Student: The target is a thioredoxin family protein from Desulfuromonadia.

Target sequence: MKQINKDQALAAIRNGEFGEDIIRSAEKVTVILTQSWCPQWHAMQQFVGDILTADVWLLEYDRVDYCDAFREFKETKLRNNQIPYIRYYSDGILVAQSNAVTRELFQLYLEKLP

Starting binder: NPYTLEDLERLYEEKREEAEEELSGKARKIALEILEFNRELLIVEYEAGMTTIEGAMDQLENNFEDMKEQLKKKYQ

This is the structural model for those sequences.
């Protein structure tokens, strides 16, 4: 699992979307935006580390010094006010979004990505 | 009136027609594939009790809008 660093997160805030170094890091990419205390995120942590068919990028934005700026970006520009928040990309195109999902549904999303 | 699966299917058809109208070529082909993908997975989420029909309809519309803007920037 790959971590979104500060430069990457600030670039996303400026540009309105994650950079190609994230969303094209593999043919299939997921981006998980969450907070470290979230029980639904803890449930997903049991299986997201097992994924070998996609790159999984993580930001626990409660743990960074730019938390307020990133949360504002997530809620106003990405238009999602829940956690965890998952973005699914195929060949650099945002294909789907979800909040918390089960292992089976997460795998189905990745399997069915065009 | 509570929303039903028929309302979700009607929204899907509306967005499919919108994609055929506003996009062409490769952008249209990709948009239609993504739209069908979203419809399929949102129905699965609904049947699993993870969303409501209204929630699925909101997500379908939001995903379509985001996807349409991306494809216009990339191919048009």

All structures and binding effects here are computed, and would need confirming by experiment.

How would binding shift if the binder took on Q70G?

Tutor: It would likely weaken. Gln70, in the binder's third helix, rests against the target's Leu94 and hydrogen-bonds to its backbone. Glycine loses both interactions, and a new bond from binder Gln59 to the backbone of target Gln97 apparently cannot compensate. The starting design remains our template.

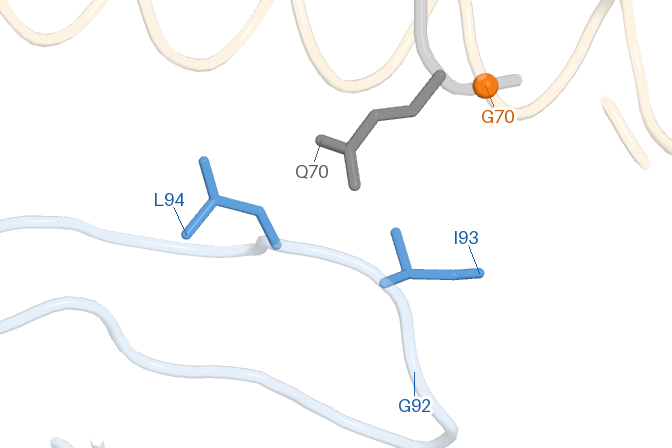
Q70G beside target Gly92, Ile93 and Leu94, with the old side chain gray, the new residue orange and the target's residues blue. In every panel, a dashed line is a polar contact in that particular model; the description keeps to bonds found in a majority of the models.

Student: In short, what is the expected effect of L41I?

Tutor: Essentially none. Leu41, in the binder's second helix, touches target Leu108, Tyr109 and Lys112. Isoleucine trades Lys112 for Leu105, so a similarly sized hydrophobic group seems to serve equally well. The template keeps leucine.

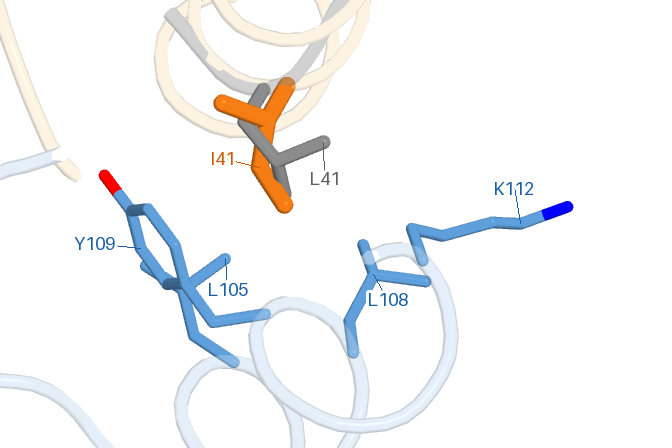
L41I with target Leu105, Leu108, Tyr109 and Lys112.

Student: What's the binding verdict on I34L/F37L?

Tutor: No real change is predicted, so the template stands. The binder settles differently: Leu34 keeps target Val95 and adds Ala96 and Lys112, while Leu37 meets only Leu108 and Tyr109 instead of phenylalanine's broad patch. Binder Ile30 reaches target Pro114, but binder Asn38 loses its hydrogen bond and Glu40 its salt bridge. Gains and losses may cancel.

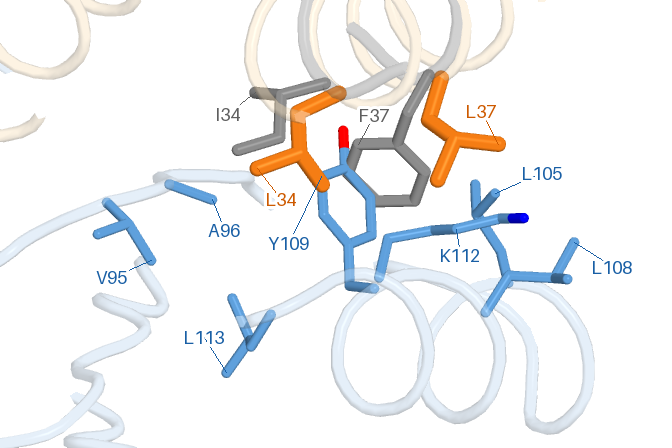
I34L/F37L, with the old binder overlaid on the new pose, near target Val95, Ala96, Leu108, Tyr109 and Lys112.

Student: Does Q70F make this a weaker binder?

Tutor: Yes, it is predicted to be weaker, and is dropped. Phenylalanine leans on target Ile93 but cannot hydrogen-bond to the Leu94 backbone, and binder Glu40 loses its salt bridge. Since glycine also fared worse, glutamine's polar tip probably matters along this strand.

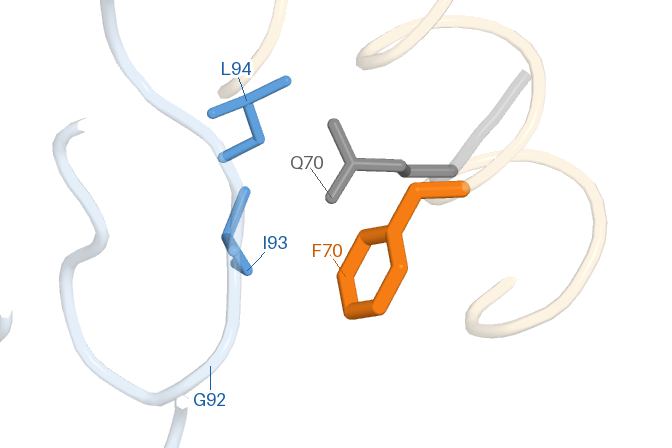
Q70F with target Gly92, Ile93 and Leu94.

Student: Is binding enhanced by N62R/K74R?

Tutor: Yes, modelled binding is enhanced, and this becomes the template. In the binder's third helix, Asn62 only grazed target Arg79. Arg62 lies against it despite their like charges, hydrogen-bonding to the loop backbone at Leu78 and Arg79. Binder Arg74 stays near target Arg24, as lysine did, but adds contact with Ile93, plus a salt bridge and backbone hydrogen bond to Asp91. Arginine's reach and hydrogen-bond donors could help at either site.

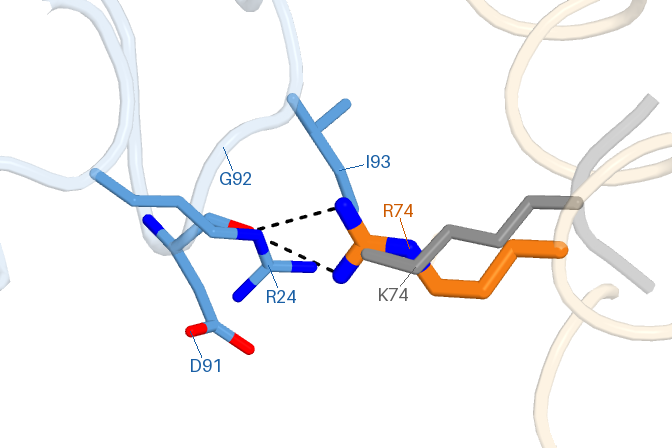
K74R with target Arg24, Asp91, Gly92 and Ile93.

Student: How would binding shift with N38W/R62Y?

Tutor: It would likely weaken greatly, so neither is kept. Binder Trp38 preserves asparagine's hydrogen bond to the backbone of target Val95, but Tyr62 gives up arginine's bonds to the target loop. Binder Leu41 and Glu45 also lose some packing. The lost loop bonds, tryptophan's bulk, or both could be responsible.

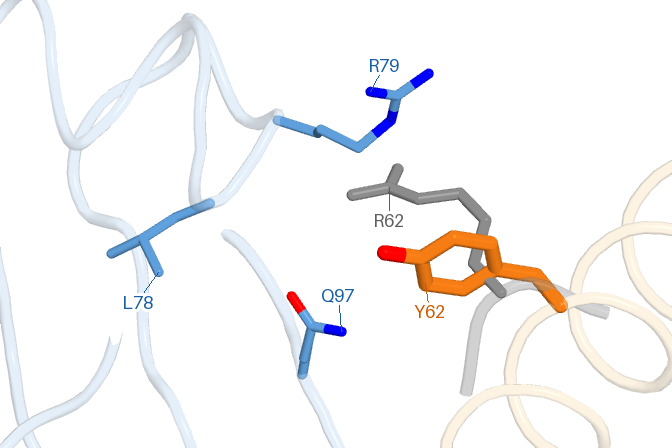
R62Y with target Leu78, Arg79 and Gln97.

Student: Briefly, what should I expect from T51I?

Tutor: It is expected to enhance binding, and joins the template. Neither residue at this binder loop position holds a lasting target contact. Target Leu105 now meets binder Val44 instead of Met50, and binder Asp66 loses a salt bridge to target Arg79. These changes don't clearly explain the gain.

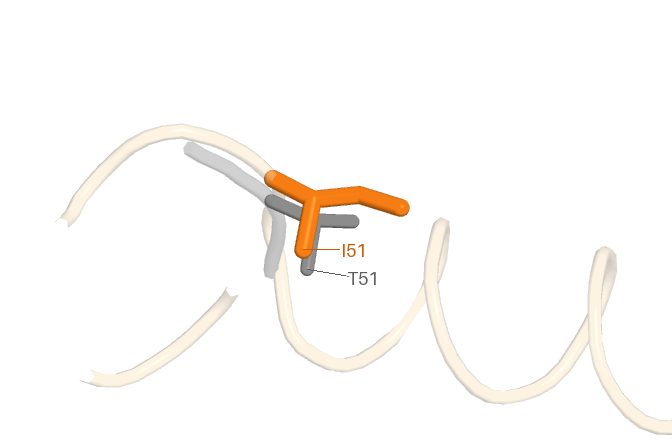
T51I, with no target residue near enough to be drawn.

Student: What's the verdict on I34F/R74N?

Tutor: Unfavorable: much weaker predicted binding, so the template stays. Binder Phe34 keeps target Val95 and adds Ile93 and Pro114, while the shorter Asn74 loses the bonds to target Asp91 and merely brushes Ile93. Losing Asp91 is a plausible cause, though this step cannot exclude a poor fit for the new ring.

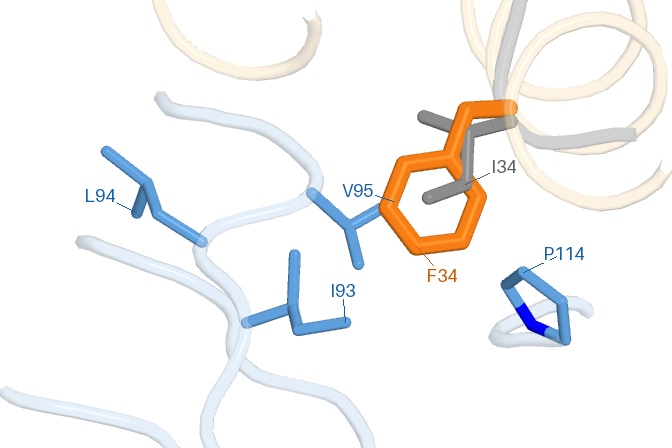
I34F with target Ile93, Leu94, Val95 and Pro114.

Student: Would E40L/L42I make the binder weaker?

Tutor: Yes, far weaker by prediction, and both are discarded. In the binder's second helix, Glu40 forms a salt bridge with target Lys112, whereas uncharged leucine finds no stable partner. Binder Leu42 only skims target Tyr109, and isoleucine loses even that. The missing charge pair may matter, as may isoleucine's lower preference for helices.

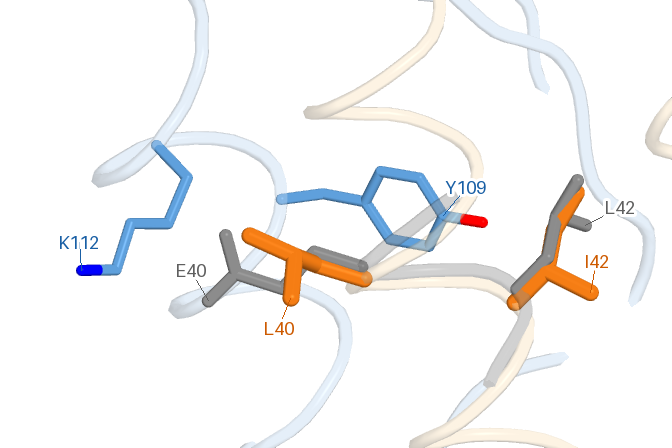
E40L/L42I with target Tyr109 and Lys112.

Student: Does L41W/E45V enhance binding?

Tutor: No, computed binding is sharply diminished, so the template holds. Binder Trp41 retains only Tyr109 of leucine's target partners. Val45 loses glutamate's packing against target Leu105 and Tyr109, along with its hydrogen bond to that tyrosine. Binder Glu40 and Val44 also let go of the target helix, suggesting that this pair of substitutions spoils the fit between the helices.

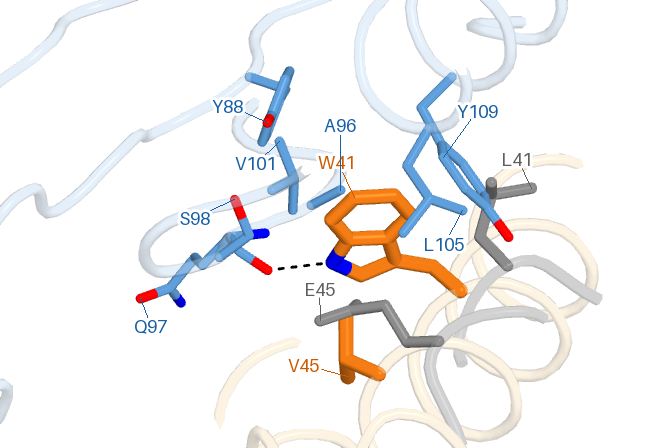
L41W/E45V with target residues including Ser98, Val101, Leu105 and Tyr109.

Student: How would binding respond to M67F?

Tutor: It would probably strengthen, and Phe67 enters the template. Met67, in the binder's third helix, has no persistent target contact, and phenylalanine only lightly touches target Ile93, Leu94 and Val95. Binder Asn63 gains target Ala96, while binder Phe37 loses Val95. The ring may support the binder beside this strand, but such faint contacts leave the reason uncertain.

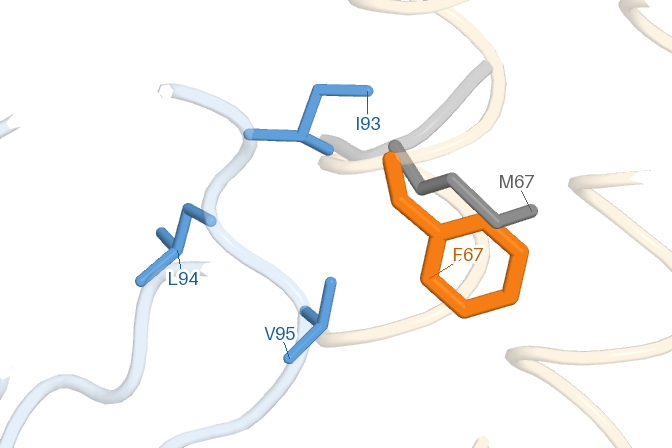
M67F with target Ile93, Leu94 and Val95.

Student: What is the expected effect of F37L alone?

Tutor: It is expected to diminish binding greatly, so Phe37 stays. Its ring spans target Ala96, Tyr109, Lys112, Leu113 and Pro114. Leucine picks up Val95 but loses Ala96, Tyr109 and Pro114, and seems too small for this patch. It was tolerated alongside I34L, but in an earlier template and a shifted pose.

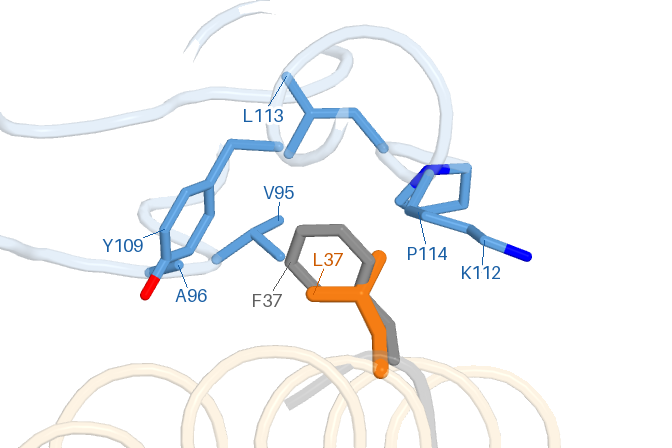
F37L with target Val95, Ala96, Tyr109, Lys112, Leu113 and Pro114.

Student: What's the binding verdict on F37I/D66S?

Tutor: Unfavorable: weaker modelled binding, and neither carries forward. Binder Ile37 holds only target Lys112 and Pro114. Ser66 loses aspartate's hydrogen bond to target Gln97 and most of its contact with Leu94. Both side chains shrink, and either could account for the decline.

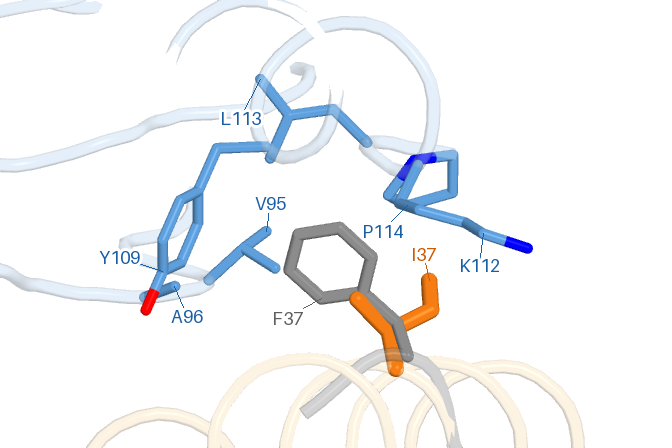
F37I with target Val95, Ala96, Tyr109, Lys112, Leu113 and Pro114.

Student: Does L71I make it a weaker binder?

Tutor: Not weaker, just about equivalent in the prediction. Either side chain at binder position 71 scarcely reaches target Ile93, so there is probably little to gain or lose. The template keeps leucine.

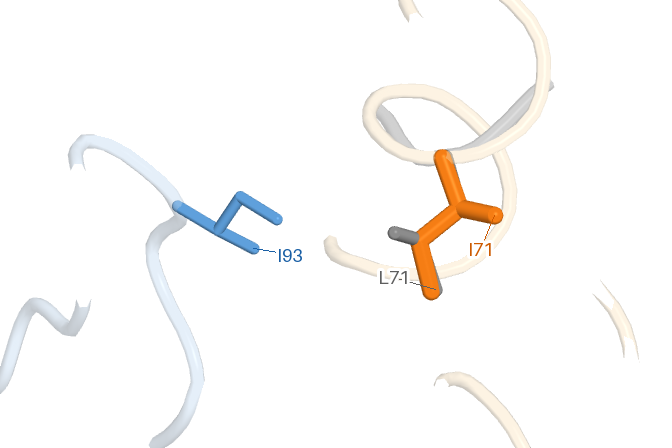
L71I beside target Ile93.

Student: Is binding enhanced by E45Q?

Tutor: No, it is predicted to diminish, so the binder keeps Glu45. Glutamine still touches target Leu105 and hydrogen-bonds to Tyr109. Elsewhere, binder Met50 gains target Leu105 and binder Gln59 loses Gln97. The contacts offer no clear explanation, although a charged carboxylate may accept tyrosine's hydrogen bond better than an amide does.

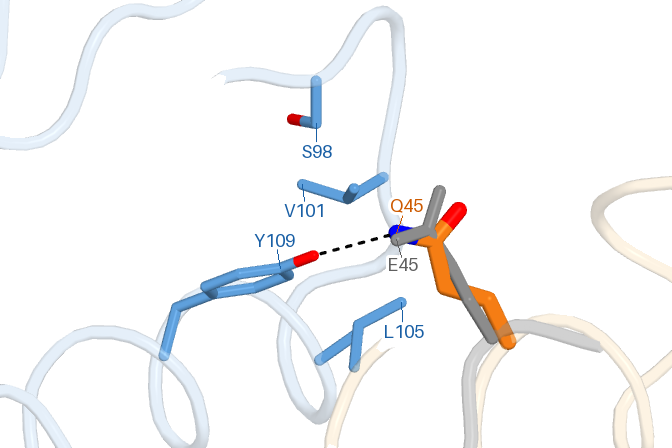
E45Q with target Ser98, Val101, Leu105 and Tyr109.

Student: How would binding shift if the binder took on L41P?

Tutor: It would likely weaken severely, leaving the template unchanged. Proline keeps target Leu108 and Tyr109 but loses Lys112, and binder Asn63 loses its hydrogen bond to target Gln97. Isoleucine lost Lys112 without penalty, so the likelier cause is proline straining the second helix, since it cannot donate a backbone hydrogen bond.

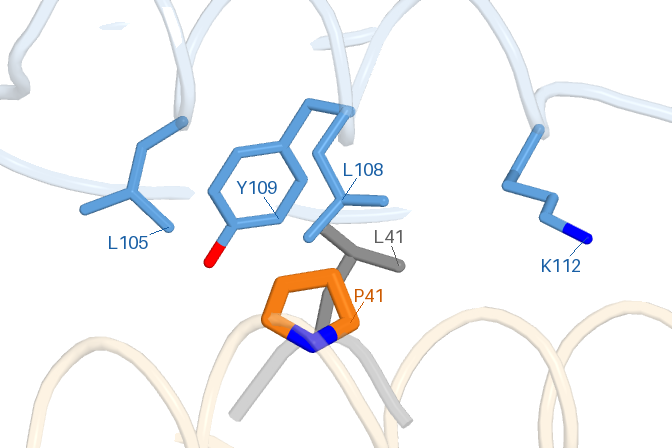
L41P with target Leu105, Leu108, Tyr109 and Lys112.

Student: Which design is best overall?

Tutor: The one carrying T51I/N62R/M67F/K74R. It is predicted to bind far better than the start, with a confidently modelled interface.

Its sequence: NPYTLEDLERLYEEKREEAEEELSGKARKIALEILEFNRELLIVEYEAGMITIEGAMDQLERNFEDFKEQLKKRYQ

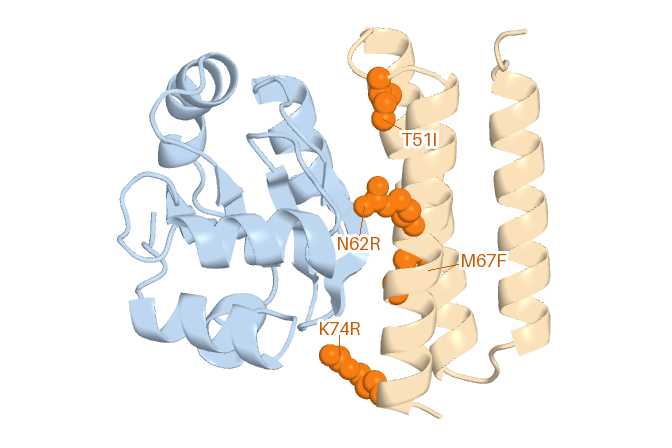
The whole final complex, with the target pale blue, the binder pale orange and the side chains of T51I/N62R/M67F/K74R as orange spheres.

Student: What does this target want from a binder?

Tutor: The predictions favor a hydrophobic face on the binder's second helix, set against the target's Leu105 to Pro114 stretch: a broad aromatic ring at 37 and a medium aliphatic side chain at 41. Beside these, they favor glutamates at 40 and 45, meeting target Lys112 and Tyr109.

On the third helix, they favor polar side chains that reach the target's strands and loops. These include Gln70 for the Leu94 backbone, and Asn63 and Asp66 for Gln97. Arginines at 62 and 74, which arrived together, bond to the Arg79 backbone and to Asp91. Binder Ile51 and Phe67 are also favored, despite little or no direct contact.

They argue against shrinking position 37 in this pose, putting proline at 41, neutralizing Glu45 or removing Gln70's hydrogen bond. Tryptophan at 38 or 41, and replacing Glu40 or either arginine, also look risky, though that evidence comes only from paired substitutions.